# A minibinder for a Planctomycetaceae pyrophosphokinase

The target was 2-amino-4-hydroxy-6-hydroxymethyldihydropteridine pyrophosphokinase from Planctomycetaceae.

Target sequence: MADEQVANRVYFSLGSNIEAEKNLPAAVRQLQAFGNVAATSTVYETLPVGFADQPNFLNAAALLETPHTLAEILDVVVPAVERSLARVRDPAHPDGPRTIDLDVLLFNDVITRTERHTLPDPDILKHAFVAVPLAELDPSFLHPVTHETLATIAARLPIAAGDMRPRTDVRLA

Starting binder: DEEEFKSFEELLKALKKFLKAVKKNKDDKKKKKKDQKKFFELFMAYLKLIRQSNEEYKEIKEEIMEVMVEILEVIGEN

Predicted structure:
């Protein structure tokens, strides 16, 4: 087997607040069809921001090693996974909602900005529910713009009381 | 490669055949890795056709995506 092809490293944020205990692991399993899932984070339960009476989110991160280009990841892989999980149905809810958010946070050390995409994703520097799981995958990785380690970024972001509860009962791989 | 696809229609036919095979053998653990590898190869073939094609073929590209999504659902259940 020729597994020695140089691979791109794609860091994903995963989020869900509908059937999230099923949908997050399913997303990781589907990513395996597109490469090697080299690492997954702890799953965190996070409080909804803004409007009342939303279910809590589960948030996590995953690292995919893949031969696919950034364009292929953004335009084909991510939509395929999100669409696939939107079609997973409970017999009691025949038209199950599309509830997985799969976002690219980093692609290697690429810095790019288009009308639809910015890498590194700005949310890395803004939200603990993004930065903390990401740092678990690769804590010493230097952010391409700020030159801080991911661990340092995660450590300085605020976490509200009751937020970011580890869900060790939810296994991603 | 002899198994390169010359058209989206040829690829769609191969994907539909593969989907039938995956569904028939979904509980066969010996076939799991083989099916994942086959899906990856067909997906790479699709991406090659996209790179070689114009913006045309929206309807068949959508149909291909639907079949790949369905294959992905079956493979991912294991």
């Amino acid at each position: 087997m020729a597994d020695e092809q140089v691979a791109n490293r794609v860091y994903f944020s995963l989020g869900s607040n509908i059937e999230a205990e099923k949908n997050l692991p399913a997303a990781v399993r589907q990513l395996q069809a597109f490469g090697n899932v080299a690492a997954t984070s702890t799953v965190y339960e996070t409080l909804p921001v803004g409007f009342a009476d939303q279910p809590n989110f589960l948030n996590a991160a995953a690292l995919l090693e893949t031969p696919h280009t950034l364009a292929e990841i953004l335009d084909v892989v991510v939509p395929a996974v999100e669409r696939s999980l939107a079609r997973v149905r409970d017999p009691a809810h025949p038209d199950g909602p599309r509830t997985i958010d799969l976002d690219v946070l980093l692609f290697n050390d690429v810095i790019t900005r288009t009308e639809r995409h910015t890498l590194p994703d700005p949310d890395i520097l803004k939200h603990a529910f993004v930065a903390v799981p990401l740092a678990e995958l690769d804590p010493s990785f230097l952010h391409p713009v700020t030159h801080e380690t991911l661990a340092t970024i995660a450590a300085r972001l605020p976490i509200a009381a009751g937020d970011m509860r580890p869900r060790t009962d939810v296994r991603l791989a | 490669d002899e198994e390169e696809f010359k058209s989206f229609e040829e690829l769609l036919k191969a994907l539909k055949k593969f989907l039938k095979a995956v569904k028939k053998n979904k509980d066969d653990k010996k076939k799991k890795k083989k099916d994942q590898k086959k899906f990856f190869e067909l997906f790479m073939a699709y991406l090659k056709l996209i790179r070689q094609s114009n913006e045309e073929y929206k309807e068949i590209k959508e149909e291909i995506m639907e079949v790949m999504v369905e294959i992905l659902e079956v493979i991912g259940e294991n």

Every structure and outcome here came from computed predictions of the interface, and none was checked by experiment.

## Helix 3 and its neighbor Phe39

The first design changed the binder's third helix with Met65→His/Glu66→Trp, and the predicted effect was strongly negative. Met65 had rested against the target's Ala80, while Glu66 had formed a salt bridge with the target's Arg83. Afterwards, the binder could not be placed reliably, so there were no new contacts to inspect. A polar ring may have suited alanine's small methyl group poorly, and tryptophan brought bulk without a charge to answer the arginine. Either change could have been responsible.

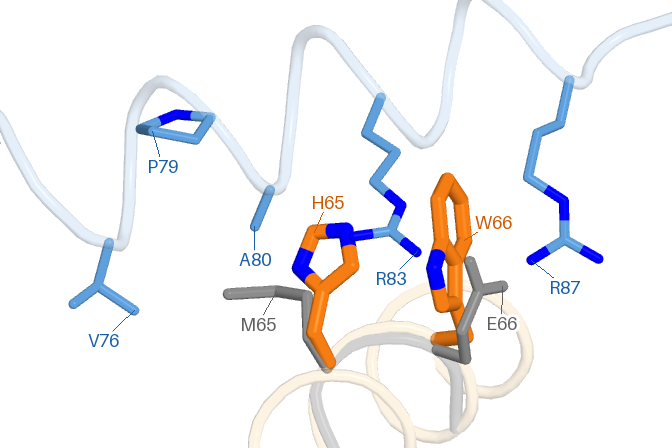
Met65→His/Glu66→Trp laid onto the earlier pose near target Ala80 and Arg83, with old side chains in gray, new ones in orange and target residues in blue. The close-ups each come from a single predicted structure, whose polar contacts are dashed; only those that persist from model to model count as bonds in the text.

With Met65→Gln/Glu73→Leu, the modelled interface deteriorated sharply from that of the starting binder, still the current lead. Glu73, also on helix 3, had touched the target's Ser84 and paired with its Arg87. The variant had no dependable pose. Notice that the changes ran in opposite directions: a polar amide went into a nonpolar contact, and a hydrocarbon went into a polar one. Both were plausible mismatches.

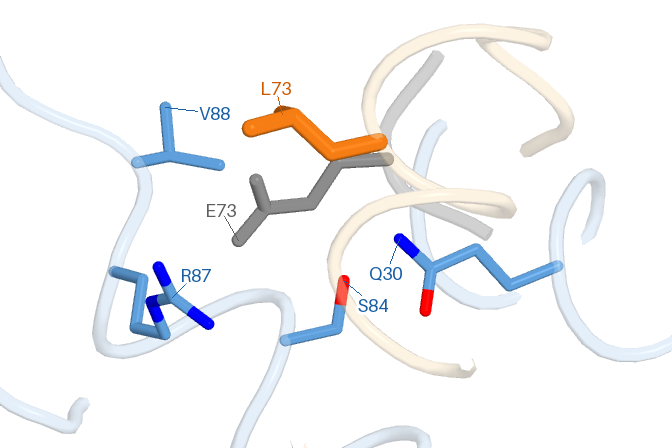
Glu73→Leu laid onto the earlier pose, with target Gln30, Ser84, Arg87 and Val88.

Phe39→Val/Leu72→Asn came out far behind in the prediction. From helix 2, the binder's Phe39 had covered the target's Ala33 and Phe34, and from helix 3, Leu72 had met Gln30 and that same Phe34. No trustworthy arrangement emerged for the variant. Valine is much shorter than phenylalanine and asparagine is polar, so together they probably stripped nonpolar cover from the target's aromatic ring.

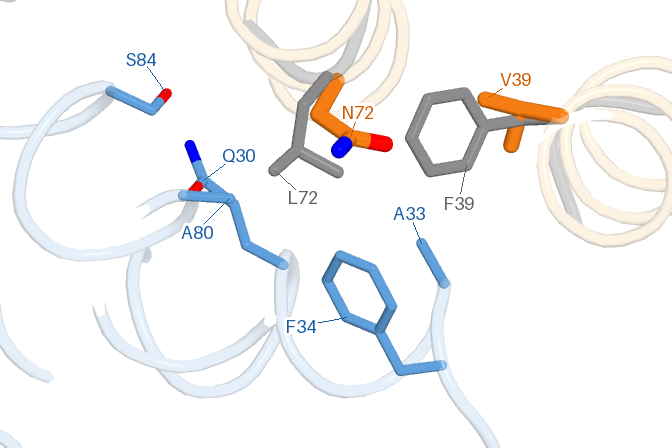
Phe39→Val/Leu72→Asn laid onto the earlier pose, with target Gln30, Ala33, Phe34, Ala80 and Ser84.

For Phe39→Arg/Glu66→Ala, the modelled interaction got much weaker, and the binder's position was again uncertain. Arginine put a charge where a ring had lain against the target's Ala33 and Phe34, and alanine could not keep the salt bridge to its Arg83. The pairing left their separate costs unknown, and the starting binder remained the current lead.

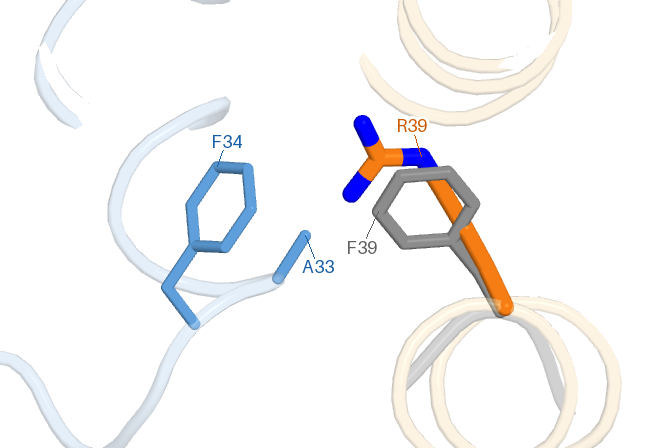
Phe39→Arg laid onto the earlier pose beside target Ala33 and Phe34.

## The rim near target Ser84 and Gln32

Glu73→Gln, made alone, left the modelled interface about level with the current lead and was not kept. The binder lost its salt bridge to the target's Arg87, but glutamine stayed against Ser84 and gained hydrogen bonding that involved the serine's backbone. An amide can donate hydrogen bonds, which a charged carboxylate cannot, so one polar interaction apparently compensated for another.

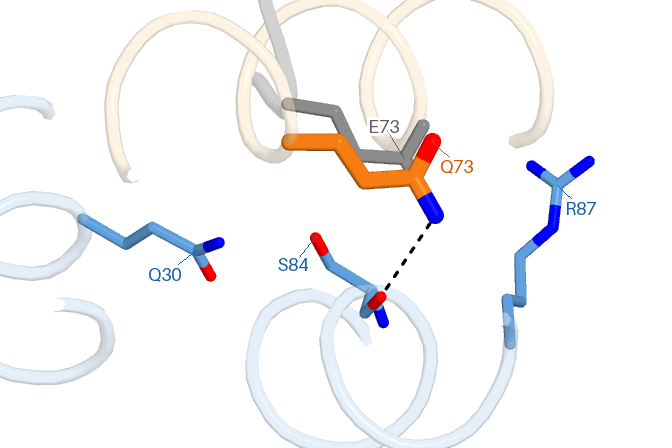
Glu73→Gln with target Gln30, Ser84 and Arg87.

Next came Phe40→Arg/Lys58→Pro, and the modelled interface improved. On helix 2, Phe40 had contacted the target's Phe34, Pro67 and His68. Arg40 instead lay along Ala33 and hydrogen-bonded to the backbone of Gln32, while the binder's Met44 lost touch with target His68. Arginine suits such a spot, since its long stem can cover a methyl group while its tip reaches a carbonyl.

Position 58, on helix 3, made no consistent contact with the target as either lysine or proline. That made Arg40 the easier explanation, but proline restricts the backbone and could have altered the binder's shape. Both changes were carried into the new current lead.

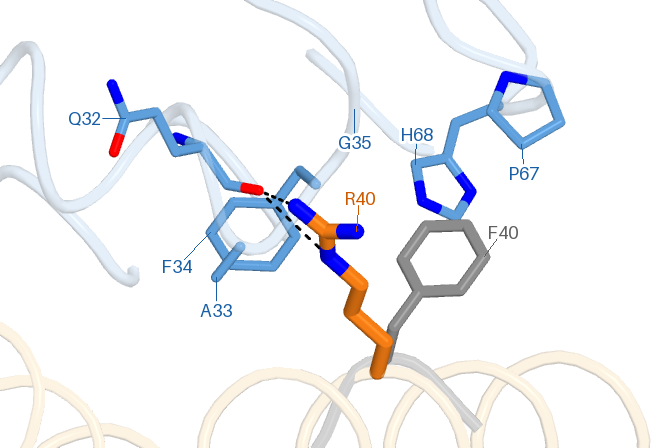
Phe40→Arg with target Gln32, Ala33, Phe34, Gly35, Pro67 and His68.

## The central patch and target Arg83

The predicted effect of Phe43→Leu/Val69→Ile was heavily negative. Phe43, on the binder's second helix, had reached across the target's Phe34, His68, Val76 and Val77. Val69, on the third, had sat against Ala80, Arg83, Ser84 and Arg87. Both replacements were hydrophobic, yet the prediction could not settle on a pose. Shape probably mattered: leucine may have underfilled the space of the ring, or isoleucine's extra carbon may have crowded the target's helix.

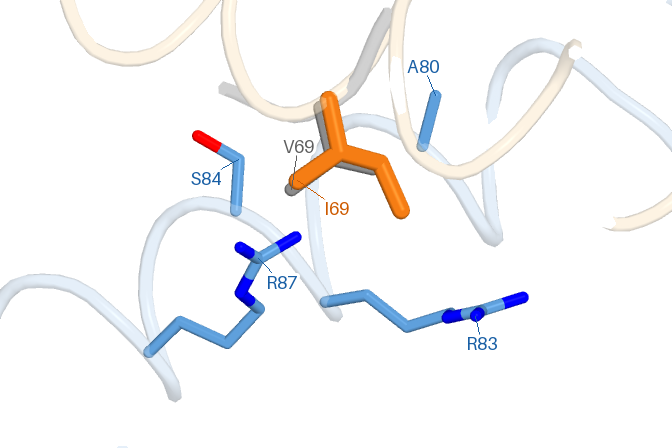
Val69→Ile with target Ala80, Arg83, Ser84 and Arg87.

Glu62→Ala/Glu66→Phe fell far behind the current lead in the prediction and yielded no reliable complex. The binder's Glu62 had formed a salt bridge with target Arg83, while Glu66 by now only grazed Arg83 and Arg87. Removing both acids took negative charge away from a positive stretch of the target, a plausible cost, though the bulk of phenylalanine could also have interfered.

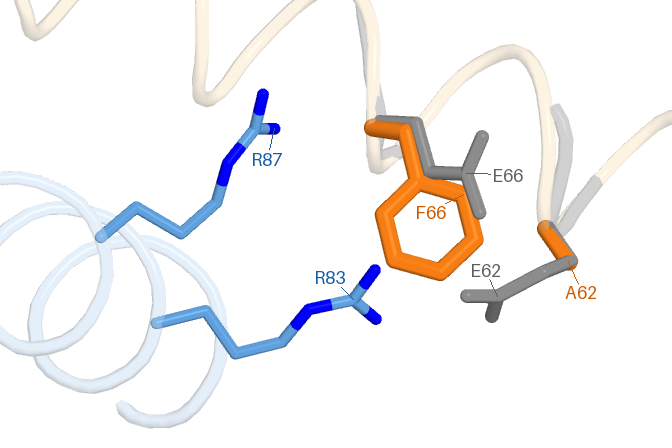
Glu62→Ala/Glu66→Phe laid onto the earlier pose near target Arg83 and Arg87.

Phe43→Arg/Leu47→Arg made the modelled interaction much weaker. Phe43 had occupied the largely nonpolar patch just described, and Leu47, a turn along helix 2, had leaned on the target's Glu72. You might expect arginine to pair with that glutamate, but no credible pose appeared. Burying a charge against the target's Phe34 and valines would probably have cost more than such a pairing could repay.

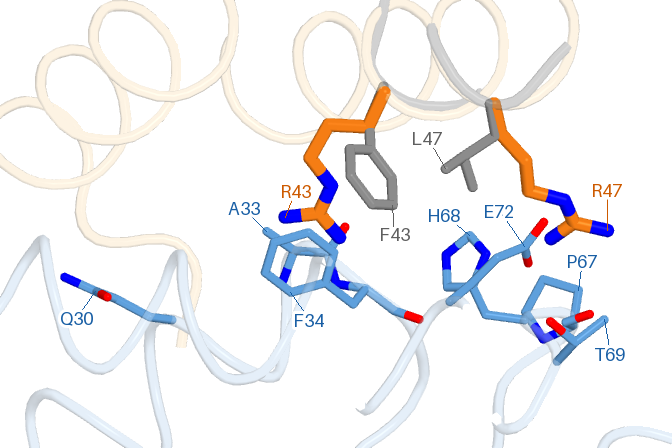
Phe43→Arg/Leu47→Arg laid onto the earlier pose, with target residues including Phe34, His68 and Glu72.

## The binder's tail and the edges of the site

Glu73→Gln/Asn78→Asp came out far ahead in the prediction and became the current lead. Gln73 again gave up the salt bridge to target Arg87 and hydrogen-bonded to the backbone of Ser84. At the binder's C-terminus, Asn78 had only brushed target Arg29, whereas Asp78 settled against it. The binder's Met44 also regained its contact with target His68.

An acid beside an arginine is electrostatically sensible, although no salt bridge was seen there. Since Glu73→Gln alone had been neutral, it was tempting to credit Asp78. But that earlier comparison lacked the binder's Arg40 and Pro58, and Asp78 was never tried alone, so the gain belonged to the pair.

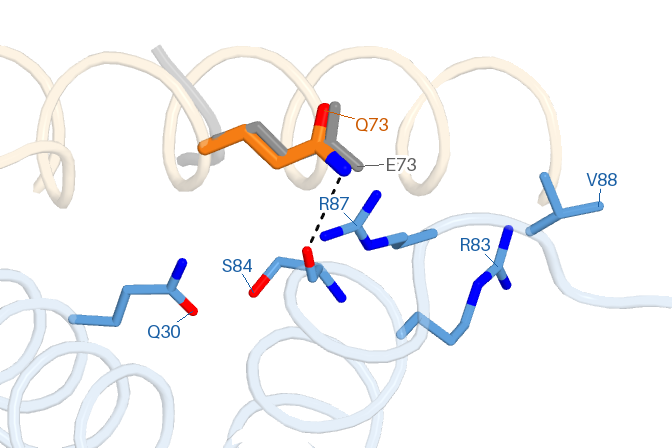
Glu73→Gln with target Gln30, Arg83, Ser84, Arg87 and Val88.

With Gln36→Ile, the modelled interface improved greatly, and this design took over as the current lead. On helix 2, Gln36 had made glancing contact with the target's Arg29 and Gln32, and Ile36 made similarly light contact with Gln32 and Ala33. A nonpolar side chain may have been a better neighbor for the alanine. Here the credit did belong to a single change, but the contacts did not explain so large a gain.

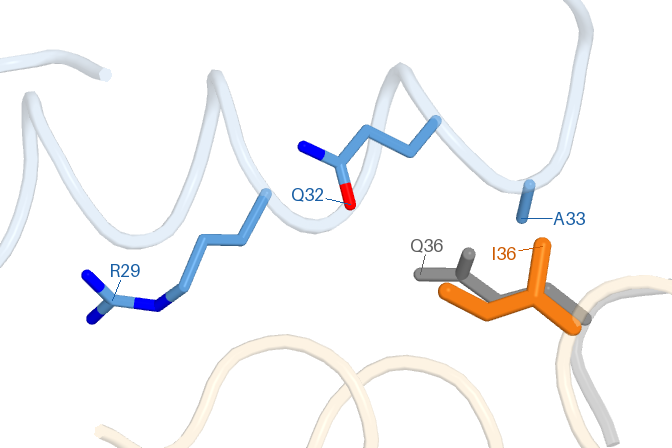
Gln36→Ile with target Arg29, Gln32 and Ala33.

Shortening an acid on helix 3 with Glu66→Asp had no appreciable predicted effect. Glu66 had been only marginally in contact with target Arg83, and Asp66 formed a salt bridge to it. Why no gain? Exposed salt bridges compete with water, and the binder's Glu62 already paired with that arginine, so another partner may have added little. Glutamate stayed.

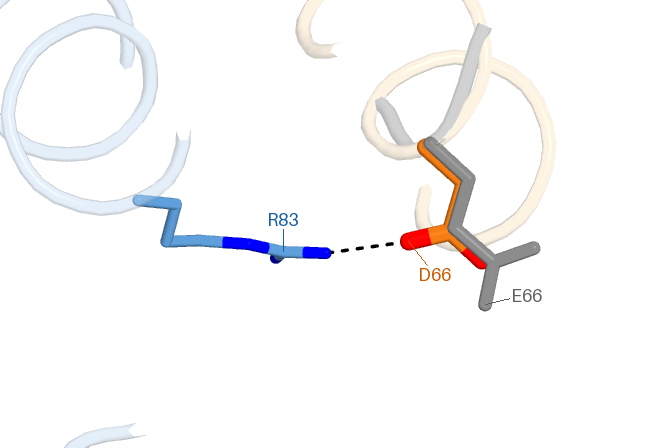
Glu66→Asp beside target Arg83.

## Helix 1

Phe5→Lys left the modelled interaction essentially unchanged. Neither side chain at this position on the binder's first helix made lasting contact with the target, which probably explained why so drastic a chemical change counted for so little. It was not adopted.

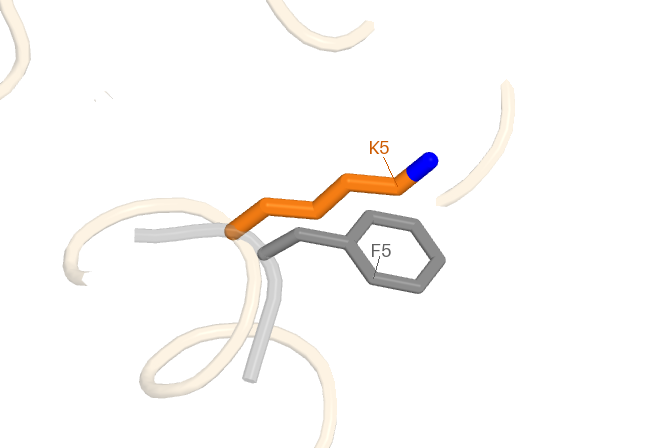
Phe5→Lys, with no target residue close enough to be drawn.

Next door, Glu4→Val came out about even in the prediction. The binder lost a negative charge, but both glutamate and valine stayed clear of the target, so there was no contact to gain or lose. The current lead stood.

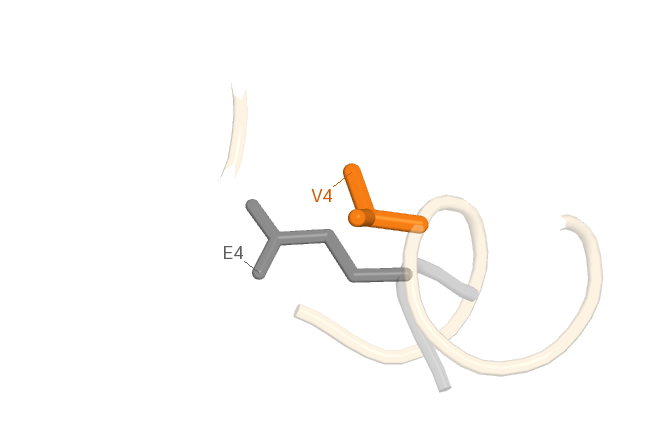
Glu4→Val, with no target residue near enough to appear.

## Helix 2 and the valine at target position 76

The predicted effect of Phe39→Ile/Leu47→Met was neutral. Ile39 kept the contact with target Ala33 but lost Phe34. Meanwhile, Met47 retained leucine's contacts with target His68 and Glu72 and extended to Phe34 and Val76.

The binder's other residues adjusted as well. Phe43 left target His68 and Val76 and gained Ala33, Met44 reached Pro67, Tyr46 reached Val76, and Lys32 no longer sat close to Arg29. Flexible methionine may have made up for the missing ring, leaving the patch covered in a different way. Neither change was carried forward.

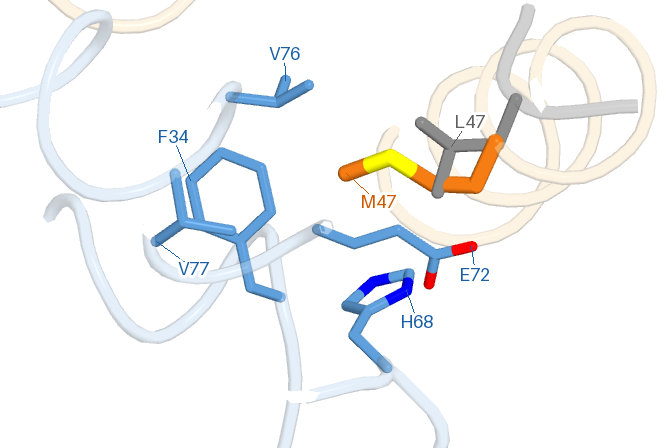
Leu47→Met with target Phe34, His68, Glu72, Val76 and Val77.

With Lys32→Ser/Met68→Leu, the modelled interface deteriorated. Lys32, on the binder's second helix, had stood near the like-charged target Arg29, and Met68, on the third, had lightly touched target Val76. Neither replacement maintained a contact. Relieving repulsion should have helped, so the contacts offered little explanation. Methionine's small contribution may have mattered, or serine may have made the helix less stable. The current lead was retained.

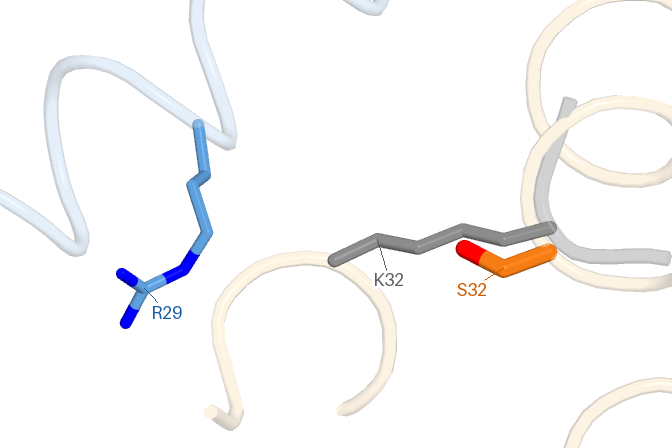
Lys32→Ser near target Arg29.

## What the predictions favored at this site

The best design overall carried Gln36→Ile/Phe40→Arg/Lys58→Pro/Glu73→Gln/Asn78→Asp. It came out far ahead of the starting binder in the prediction, with a confidently modelled interface.

Final binder: DEEEFKSFEELLKALKKFLKAVKKNKDDKKKKKKDIKKFRELFMAYLKLIRQSNEEYPEIKEEIMEVMVEILQVIGED

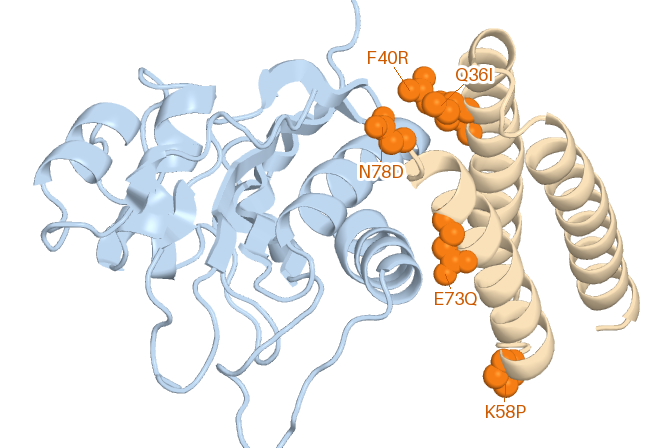
The whole final complex, with the target in pale blue, the binder in pale orange and side chains that differ from the start as orange spheres.

At the center, the predictions favored well-fitted nonpolar side chains from helices 2 and 3 over the target's Ala33, Phe34, His68, Val76, Val77 and Ala80. The binder's Phe43 had the broadest reach, supported by Phe39, Met44, Leu47, Met65 and Leu72, with Val69 against target Arg83 and Ser84. Isoleucine at 39 together with methionine at 47 was tolerated.

Around that center, the favored design matched charges and hydrogen-bonded to the target's backbone. Binder Arg51 paired with target Glu72, and binder Glu62 with target Arg83, while either acid served at binder position 66. Arg40 bonded to the backbone of target Gln32 and Gly35, and Gln73 to that of Ser84. The backbones of binder Leu72 and Gly76 bonded to target Gln30 and Arg29, respectively. Isoleucine was favored over glutamine at binder position 36, and the gains also came with Asp78 near target Arg29 and Pro58 away from the interface.

The predictions argued against putting polar or charged groups into the nonpolar center, changing the shapes of binder Phe43 and Val69 together, and stripping the acids that faced target Arg83. Those warnings all came from paired changes, so they applied more firmly to combinations than to any single residue.